# Fitting a minibinder to a DinB family protein

How should a small helical protein meet a surface that is both charged and greasy? This site on a DinB family protein from a Poribacteria bacterium mixes flexible arginines with tyrosines and valines. A binder has to cover the nonpolar patches while finding partners for the polar groups it takes out of water.

Target sequence: MNQTDKNTDERQTNLKIERAISLQMEEIIPKMQELADSYNLSNERSPFRNVLNVATDPGSGIEVTKNYIRYQLGRRGANRMWQDTADGDTTFATALVEKIEELSTDAENIVKSIDSNNPPNKDQIQKVHLRLMQLYLGNLARYQVYLAKEGGNN

The starting binder, 81 residues long: SSKIIEALEKILEYLEANAGSPNVREAAIYLKAFINELEDNEDEGYSEDDLEDQAEDFLEFLQEILSNEGFNLEELFKEYL

The predicted pose of the binder on its target:
């Protein structure tokens, strides 16, 4: 296989992965909304823009982002949404970290679906997991704006 | 902008100029996001003393990430403040 064929194969694999991510987000977004609906996210000031900035920084990753979310749980001056337990005993910060971790299963399934003849590449799984987390947090940020206006107006 | 935020921005520049290790890069990412959060808190009416306390607590968190890197963030903060 010459260099042109390798570049074509890699590009087609990346396009298939991007399509699979988009399709999987149709299932992930409703689950994100169920999580958000179970907590009181009506605070006027959303914390998710800053978390999204951490998640999308070129030097960032899954563990960096999870660590930042966990830090919010105990720090002075943090948005109170992070500590909210609604009627349960799991804080929103903890629940969000768990959802981010669960996205690794979606990432693995996506990579396996593209090439079932080879073991999934760990680097590809990591890249898909990161992209899914970024999309999850972006959709959560937009949905929180909706919840804040609906809840705050009451 | 408050002098607290300006001092943190100088610390960010220092970390970015010295980002030779993954730990220093990680600390810079968190500090950048924290500066935005502190600006939001300033807009919400937190006092300068409250902002300083929040910054000092946050710098203790960063200092743990930067353990054994040779930085003293408290001294830098006091110098830039």
């Amino acid at each position: 296989m010459n260099q042109t064929d390798k570049n074509t194969d890699e590009r087609q694999t990346n396009l298939k992965i991007e399509r699979a991510i988009s399709l999987q987000m149709e299932e992930i977004i409703p689950k994100m909304q169920e999580l958000a609906d179970s907590y009181n996210l009506s605070n006027e000031r959303s914390p998710f823009r800053n978390v999204l900035n951490v998640a999308t920084d070129p030097g960032s990753g899954i563990e960096v982002t999870k660590n930042y979310i966990r830090y919010q749980l105990g720090r002075r001056g943090a948005n109170r949404m992070w500590q909210d337990t609604a009627d349960g005993d799991t804080t929103f910060a903890t629940a969000l970290v768990e959802k981010i971790e669960e996205l690794s299963t979606d990432a693995e399934n996506i990579v396996k679906s593209i090439d079932s003849n080879n073991p999934p590449n760990k680097d590809q799984i990591q890249k898909v997991h990161l992209r899914l987390m970024q999309l999850y947090l972006g959709n959560l940020a937009r949905y929180q704006v909706y919840l804040a206006k609906e809840g705050g107006n009451n | 902008s408050s002098k607290i935020i300006e001092a943190l921005e100088k610390i960010l520049e220092y970390l970015e100029a010295n980002a030779g290790s993954p730990n220093v890069r990680e600390a810079a990412i968190y500090l950048k996001a924290f500066i935005n959060e502190l600006e939001d808190n300033e807009d919400e009416g937190y006092s300068e003393d409250d902002l300083e306390d929040q910054a000092e607590d946050f710098l203790e968190f960063l200092q743990e990430i930067l353990s054994n890197e040779g930085f003293n963030l408290e001294e830098l903060f006091k110098e830039y403040l």

All structures and binding outcomes here are predictions, with no measured affinities behind them. Each mutant is compared with the parent, the best design so far, and its mutations carry forward only if it improves on that parent. Mutations are always in the binder, and target residues are marked as such.

## 1. What do D40W, D57Q and F61V do?

Binder D40 and D57 form salt bridges with target R45 and R76, respectively. F61 rests against target Y71.

Result: Predicted binding is about the same. W40 lies against target R45, Q57 hydrogen-bonds to the backbone of target G74 and R76, and V61 still reaches Y71. The new contacts may offset the lost salt bridges.

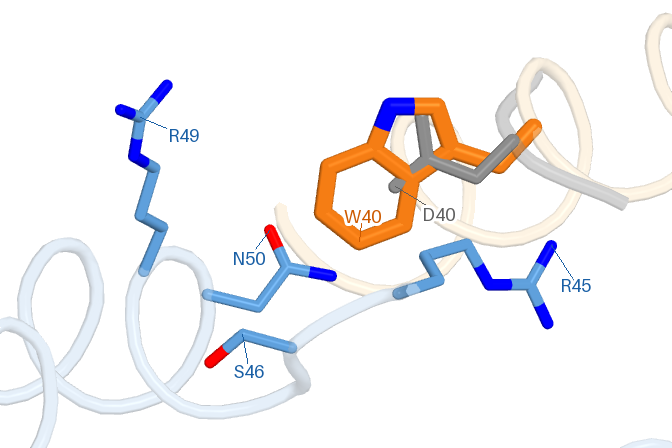
D40W near target R45, R49 and N50, with the old side chain gray, the new one orange and target residues blue. Only one of the repeated predictions is pictured each time, with dashes for its possible hydrogen bonds; a bond that most other predictions lack is treated as absent in the text.

## 2. How does A33G fare?

A33, on the binder's second helix, sets its methyl group against target Y68.

Result: This mutant is a poorer predicted binder. Glycine only grazes the target, and binder E37 loses its hydrogen bond to target Y68. The methyl probably helps seat the helix in this parent.

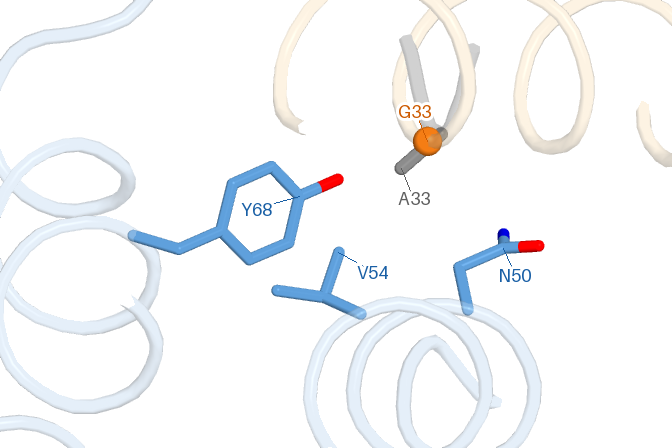
A33G beside target N50, V54 and Y68.

## 3. What follows from D53Q?

D53, on the third helix, makes a salt bridge with target R76.

Result: The mutant is predicted to bind more tightly and becomes the parent. Q53 still lies against target R76, without the charge pairing. The contacts don't explain the gain, though less repulsion within an acidic stretch of the binder might.

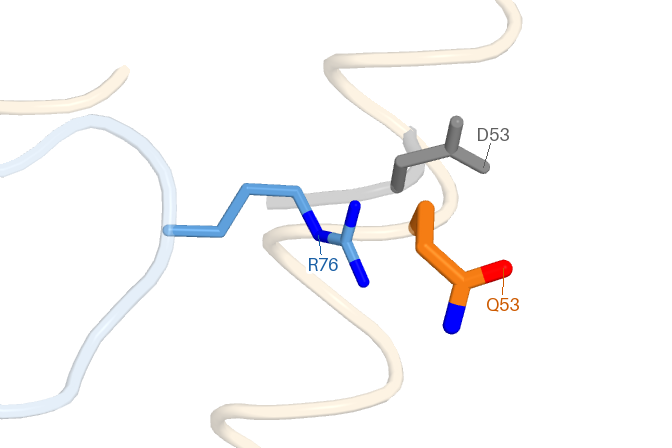
D53Q beside target R76.

## 4. What about E44W, D57R and F58M?

Binder E44 and D57 pair with target R45 and R76, while F58 leans on target Y71.

Result: This is a much poorer predicted binder, with no reliable bound arrangement. Removing acids and adding a positive charge near target arginines could be responsible, as could losing the ring.

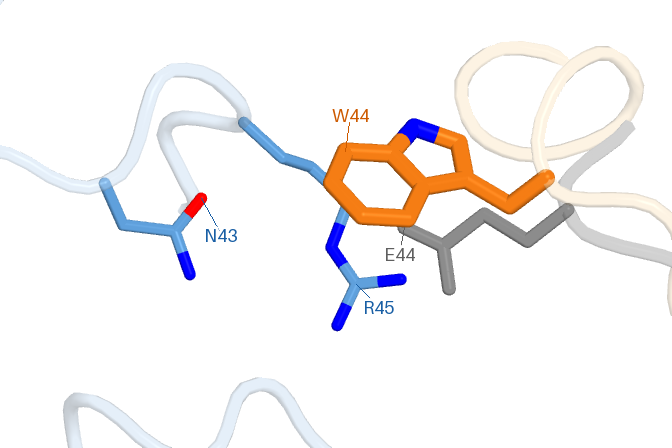
E44W near target N43 and R45.

## 5. How do P22R, Y30M and A55G play out?

Y30 covers target V64 and Y68, hydrogen-bonding to N67 and the V64 backbone. Binder P22 and A55 have no lasting target contact.

Result: The mutant is a better predicted binder, and all three mutations carry forward. M30 keeps the nonpolar contacts without the hydrogen bonds, while R22 and G55 stay off the interface. Binder F34 and E37 gain hydrogen bonds to target Y68 and Q72, respectively. Flexible methionine may let the helix settle, but its contribution isn't isolated.

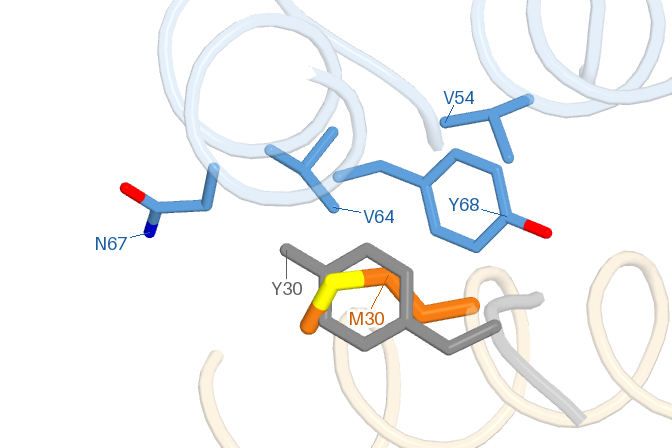
Y30M among target V54, V64, N67 and Y68.

## 6. What comes of K3R, E26D and A33G?

K3 is off the interface, E26 touches target V64, and A33 now meets target N50 and Y68.

Result: Predicted binding is essentially unchanged. D26 still touches target V64, and the G33 backbone hydrogen-bonds to target Y68. Since A33G alone hurt earlier, its cost seems to depend on the surrounding residues.

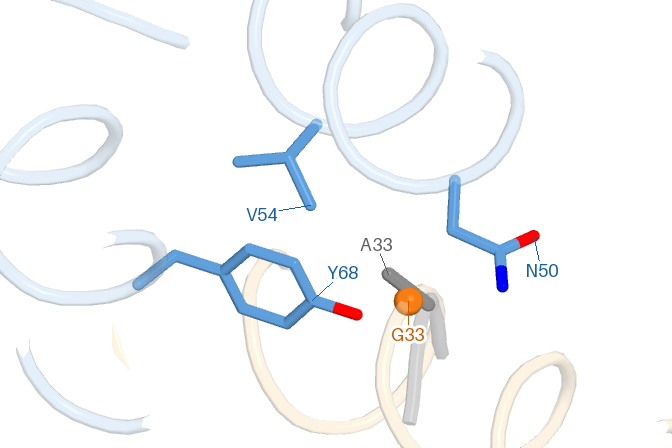
A33G with target N50, V54 and Y68.

## 7. What happens with E16R, N41E and Q54E?

N41 hydrogen-bonds to the backbone of target G77, and Q54 lies along target R76. Binder E16 makes no regular contact.

Result: The mutant is predicted to bind more weakly. Both new glutamates form salt bridges with target R75, but the G77 bond goes, as does binder D40's pairing with target R45. The added charge pairs apparently fail to cover the losses.

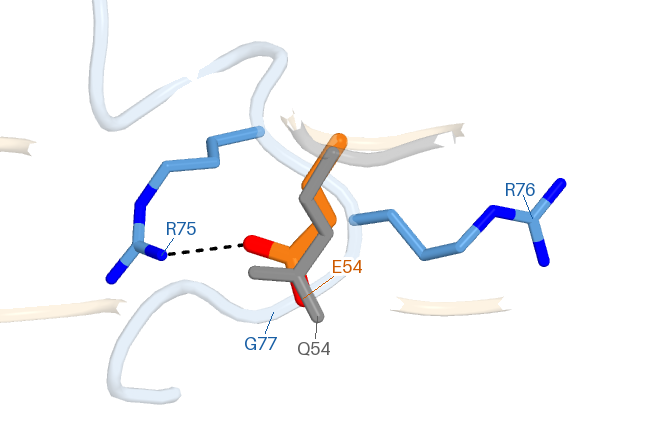
Q54E near target R75, R76 and G77.

## 8. What do F34M, E37Q and F58M do?

Binder F34 and F58 lie among target Y68, Y71 and R75. E37 pairs with that arginine and hydrogen-bonds to target Y68 and Q72.

Result: Predicted binding is far weaker. Both methionines touch target Y71, and Q37 hydrogen-bonds to R75, but all three positions lose hold of Y68. That tyrosine may be an important anchor.

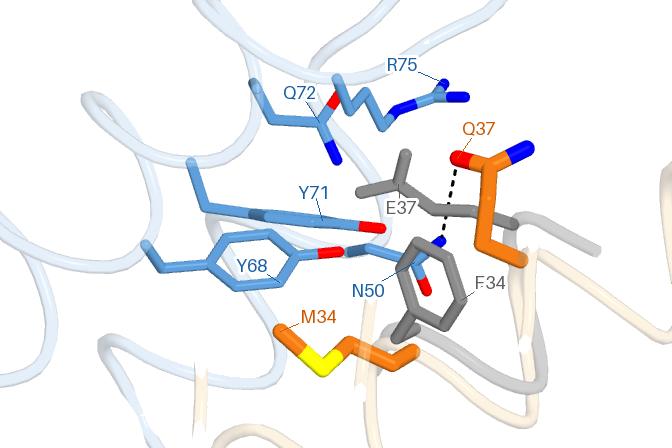
E37Q and F34M among target N50, Y68, Y71, Q72 and R75.

## 9. How does V24I fare?

V24 sits on the second helix without a lasting target contact.

Result: The mutant and parent are comparable predicted binders. I24 also stays off the interface, so its extra carbon probably matters little.

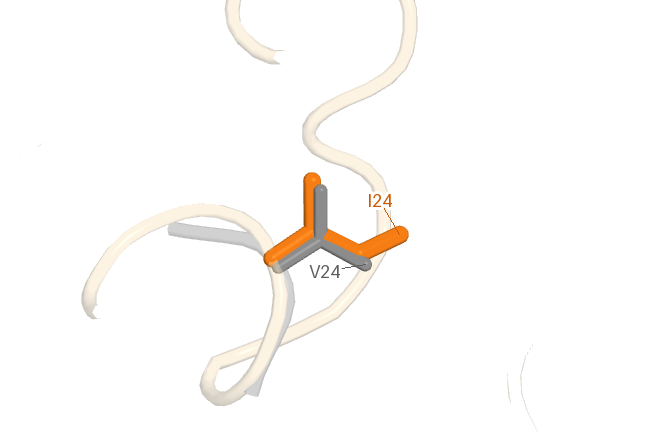
V24I, with no target residue close enough to draw.

## 10. What about M30E, N41E and Q53A?

M30 covers target V64 and Y68, N41 bonds to target G77, and Q53 touches target R76.

Result: This mutant is predicted to bind much more weakly, and its placement is too uncertain to read contacts. Burying a charge at position 30 is one plausible cause, and replacing N41 is another.

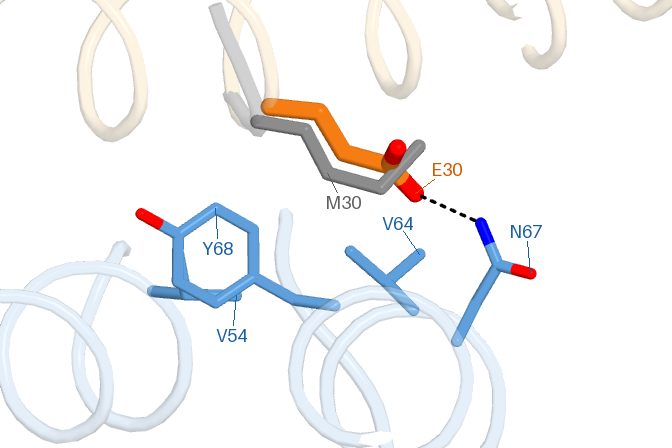
M30E near target V54, V64, N67 and Y68.

## 11. What follows from I11V, N36G and E37D?

I11 is off the interface, and N36 brushes target R49, N50 and N53. E37 reaches target N50, Y68, Q72 and R75.

Result: This better predicted binder becomes the parent, with all three mutations. D37 gives up the salt bridge to target R75 but hydrogen-bonds to N50 as well as Y68 and Q72. Binder N41 gains a hydrogen bond to target R75. The shorter acid may suit this polar cluster, although V11 and G36, with little or no target contact, could also contribute.

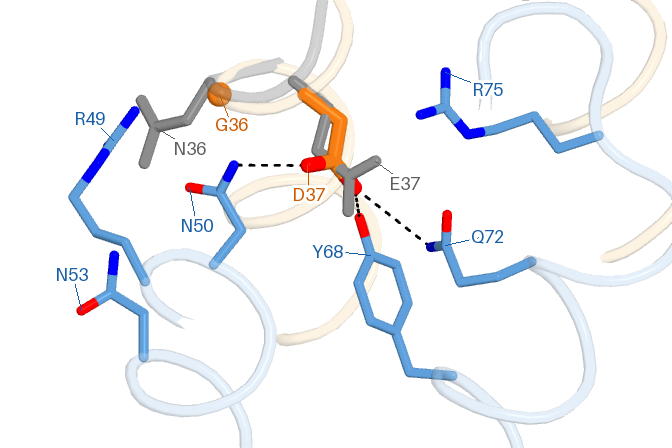
E37D and N36G near target N50, Y68, Q72 and R75.

## 12. What comes of E26D, D50E and Q54E?

E26 touches target V64, and binder D50 pairs with target R76. Q54 hydrogen-bonds to target R75 and the R76 backbone.

Result: Predicted binding holds steady. D26 keeps its contact, E50 nearly lets go of target R76, and E54 forms a salt bridge with target R75. Gains and losses may cancel.

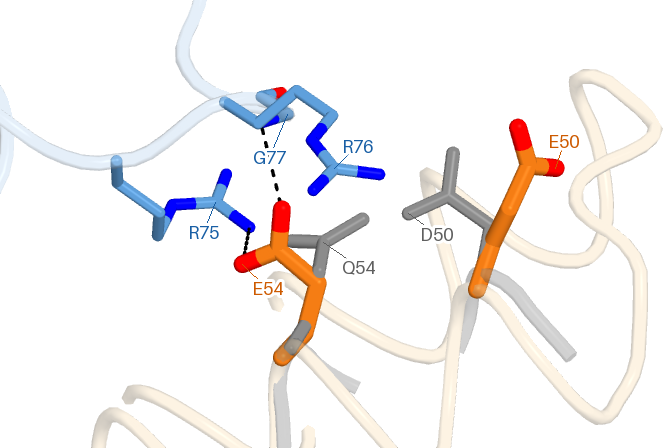
Q54E and D50E beside target R75, R76 and G77.

## 13. How do F34I, D50E and D57N play out?

F34 lies against target Y68 and R75, D50 pairs with target R76, and binder D57 now just skims target Y71.

Result: There is little change in predicted binding. I34 contacts target Y68 and Y71, E50 keeps the salt bridge, and N57 remains peripheral. Position 34 evidently can manage without a ring.

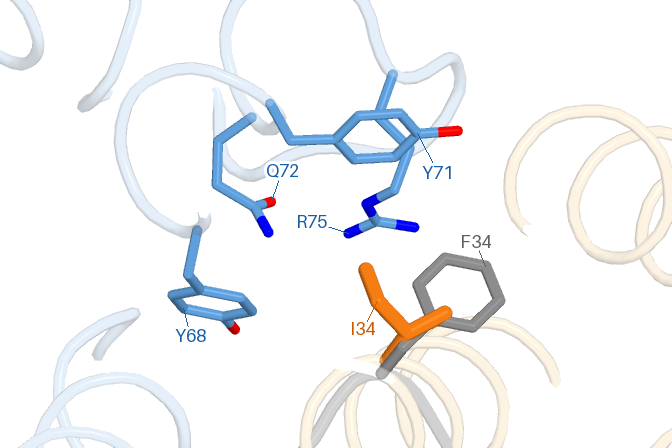
F34I among target Y68, Y71, Q72 and R75.

## 14. What does Y46R do?

Y46, in a binder loop, rests against target G77.

Result: The mutant is predicted to bind about as well as the parent. R46 makes only a glancing contact, suggesting that the ring adds little.

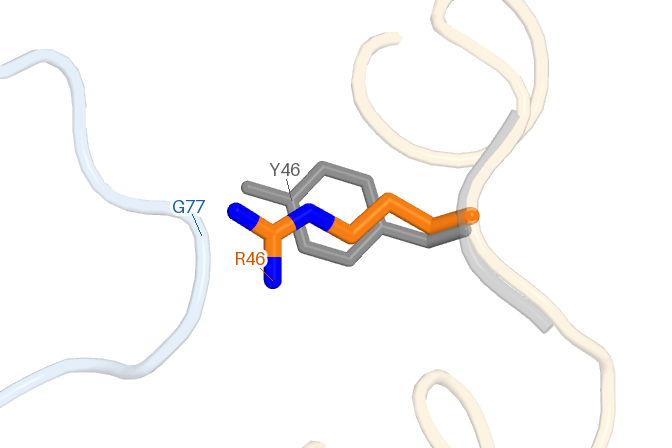
Y46R beside target G77.

## 15. What happens with D37N, D43L and D57E?

D37 hydrogen-bonds to target N50, Y68 and Q72. Binder D43 and D57 only graze target R45 and Y71, respectively.

Result: Predicted binding stays level. N37 keeps the bonds to target Y68 and Q72, L43 has no regular contact, and E57 remains marginal. Hydrogen bonding may matter more than charge at position 37.

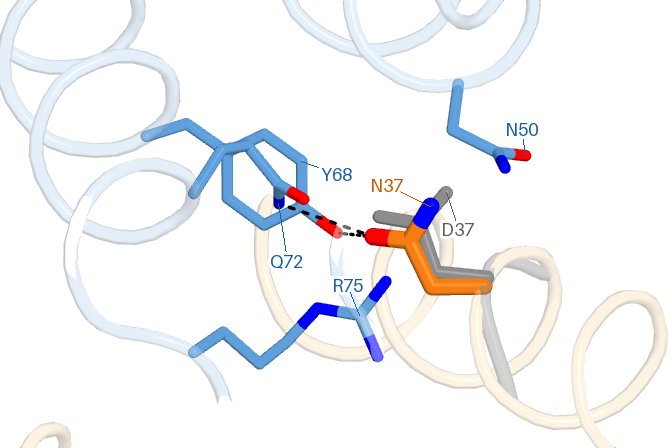
D37N with target N50, Y68, Q72 and R75.

## 16. What about E26K, N41S and E44D?

E26 touches target V64, N41 links target R75 and G77, and E44 pairs with target R45.

Result: The mutant is a far poorer predicted binder. K26 and D44 still reach their partners, but S41 loses its hydrogen bonds. Serine may be too short, though the charge reversal at position 26 could also hurt.

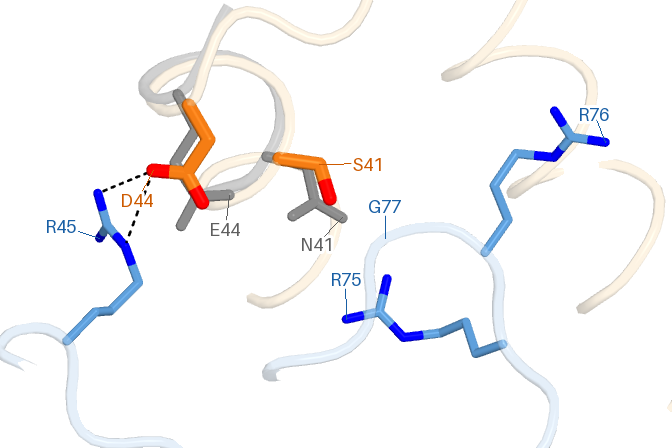
N41S and E44D near target R45, R75, R76 and G77.

## 17. What do E26S, D57S and F61L do?

E26 meets target V64. F61 lies against target Y71, which binder D57 skims.

Result: Predicted binding weakens sharply. The serines make little or no contact, and although L61 still meets target Y71, binder F58 loses its backbone hydrogen bond to that tyrosine. Valine was tolerated at position 61 earlier, so losing the ring is an incomplete explanation.

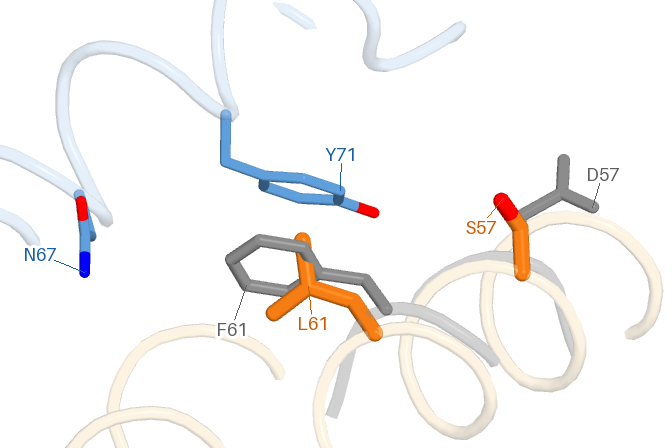
F61L and D57S near target N67 and Y71.

## 18. How does N41D fare?

N41 hydrogen-bonds to both target R75 and the backbone of target G77.

Result: This mutant is predicted to bind far more weakly. D41 gains a salt bridge with target R75 but loses G77. Asparagine's amide can donate a hydrogen bond to a backbone carbonyl, which aspartate cannot. That likely explains the loss, and fits the poor showing of the glutamate mutants here too.

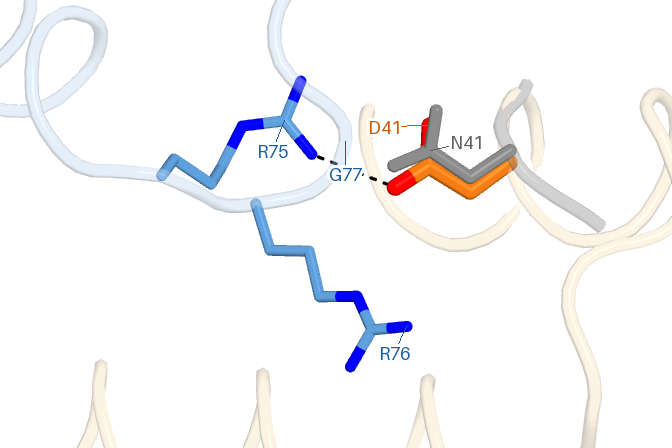
N41D beside target R75, R76 and G77.

## 19. What comes of A33I, D57S and F58K?

A33 nestles against target N50 and Y68, binder D57 skims target Y71, and F58 contacts both target tyrosines.

Result: The mutant is a much poorer predicted binder, and it shifts on the target. I33 touches more residues, but S57 and K58 make no lasting contact, and binder E26 and I29 lose contacts. Extra bulk may displace the helix while lysine leaves the tyrosines uncovered.

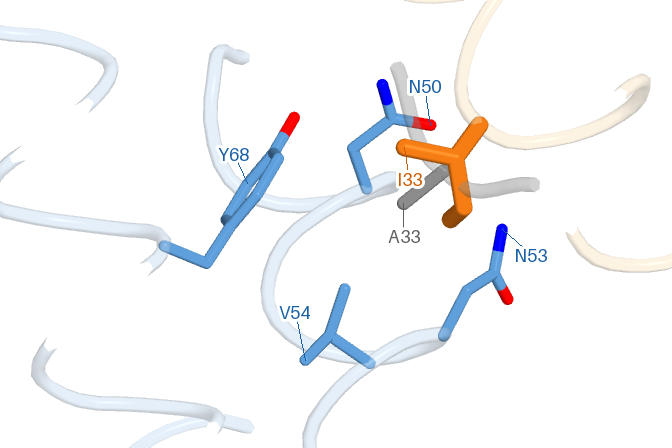
A33I among target N50, N53, V54 and Y68.

## What this target wants

The best design is mutant 11, which carries I11V, P22R, Y30M, N36G, E37D, D53Q and A55G. It is predicted to bind far more tightly than the start, with a confidently modelled interface.

Final sequence: SSKIIEALEKVLEYLEANAGSRNVREAAIMLKAFIGDLEDNEDEGYSEDDLEQQGEDFLEFLQEILSNEGFNLEELFKEYL

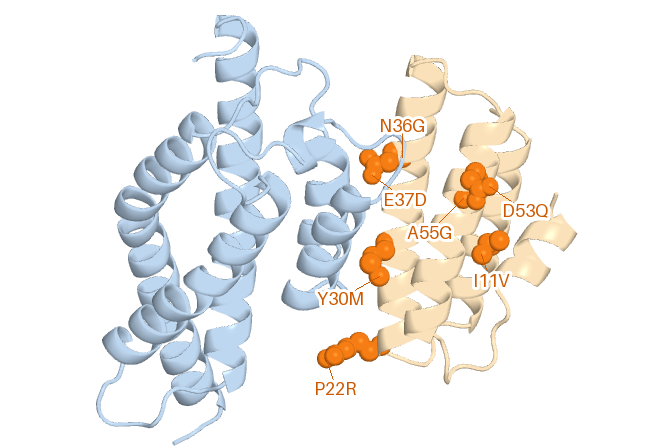
The final complex, with the target pale blue, the binder pale orange and side chains that differ from the start as orange spheres.

The predictions favor a nonpolar face on the second helix: I29 against target V54, M30 over target V64 and Y68, a small alanine at 33, and phenylalanine or isoleucine at 34. On the third helix, F58 and F61 cover target Y71. Every mutant replacing F58 is a much poorer predicted binder, though each also carries other mutations.

Beside that face, the predictions favor well-placed hydrogen bonds. Position 37 suits aspartate or asparagine, reaching target Y68 and Q72. The clearest preference is for asparagine at 41, linking target R75 to the G77 backbone. Binder D40, E44 and D50 supply acids for target R49, R45 and R76, while neutral glutamine is preferred to aspartate at 53.

The main thing to avoid is an acid at 41. Charge at 30 or 58, bulk at 33, and lysine or serine at 26 also look risky, on the weaker evidence of combined mutants. Even among so many target arginines, an added salt bridge does not reliably improve predicted binding.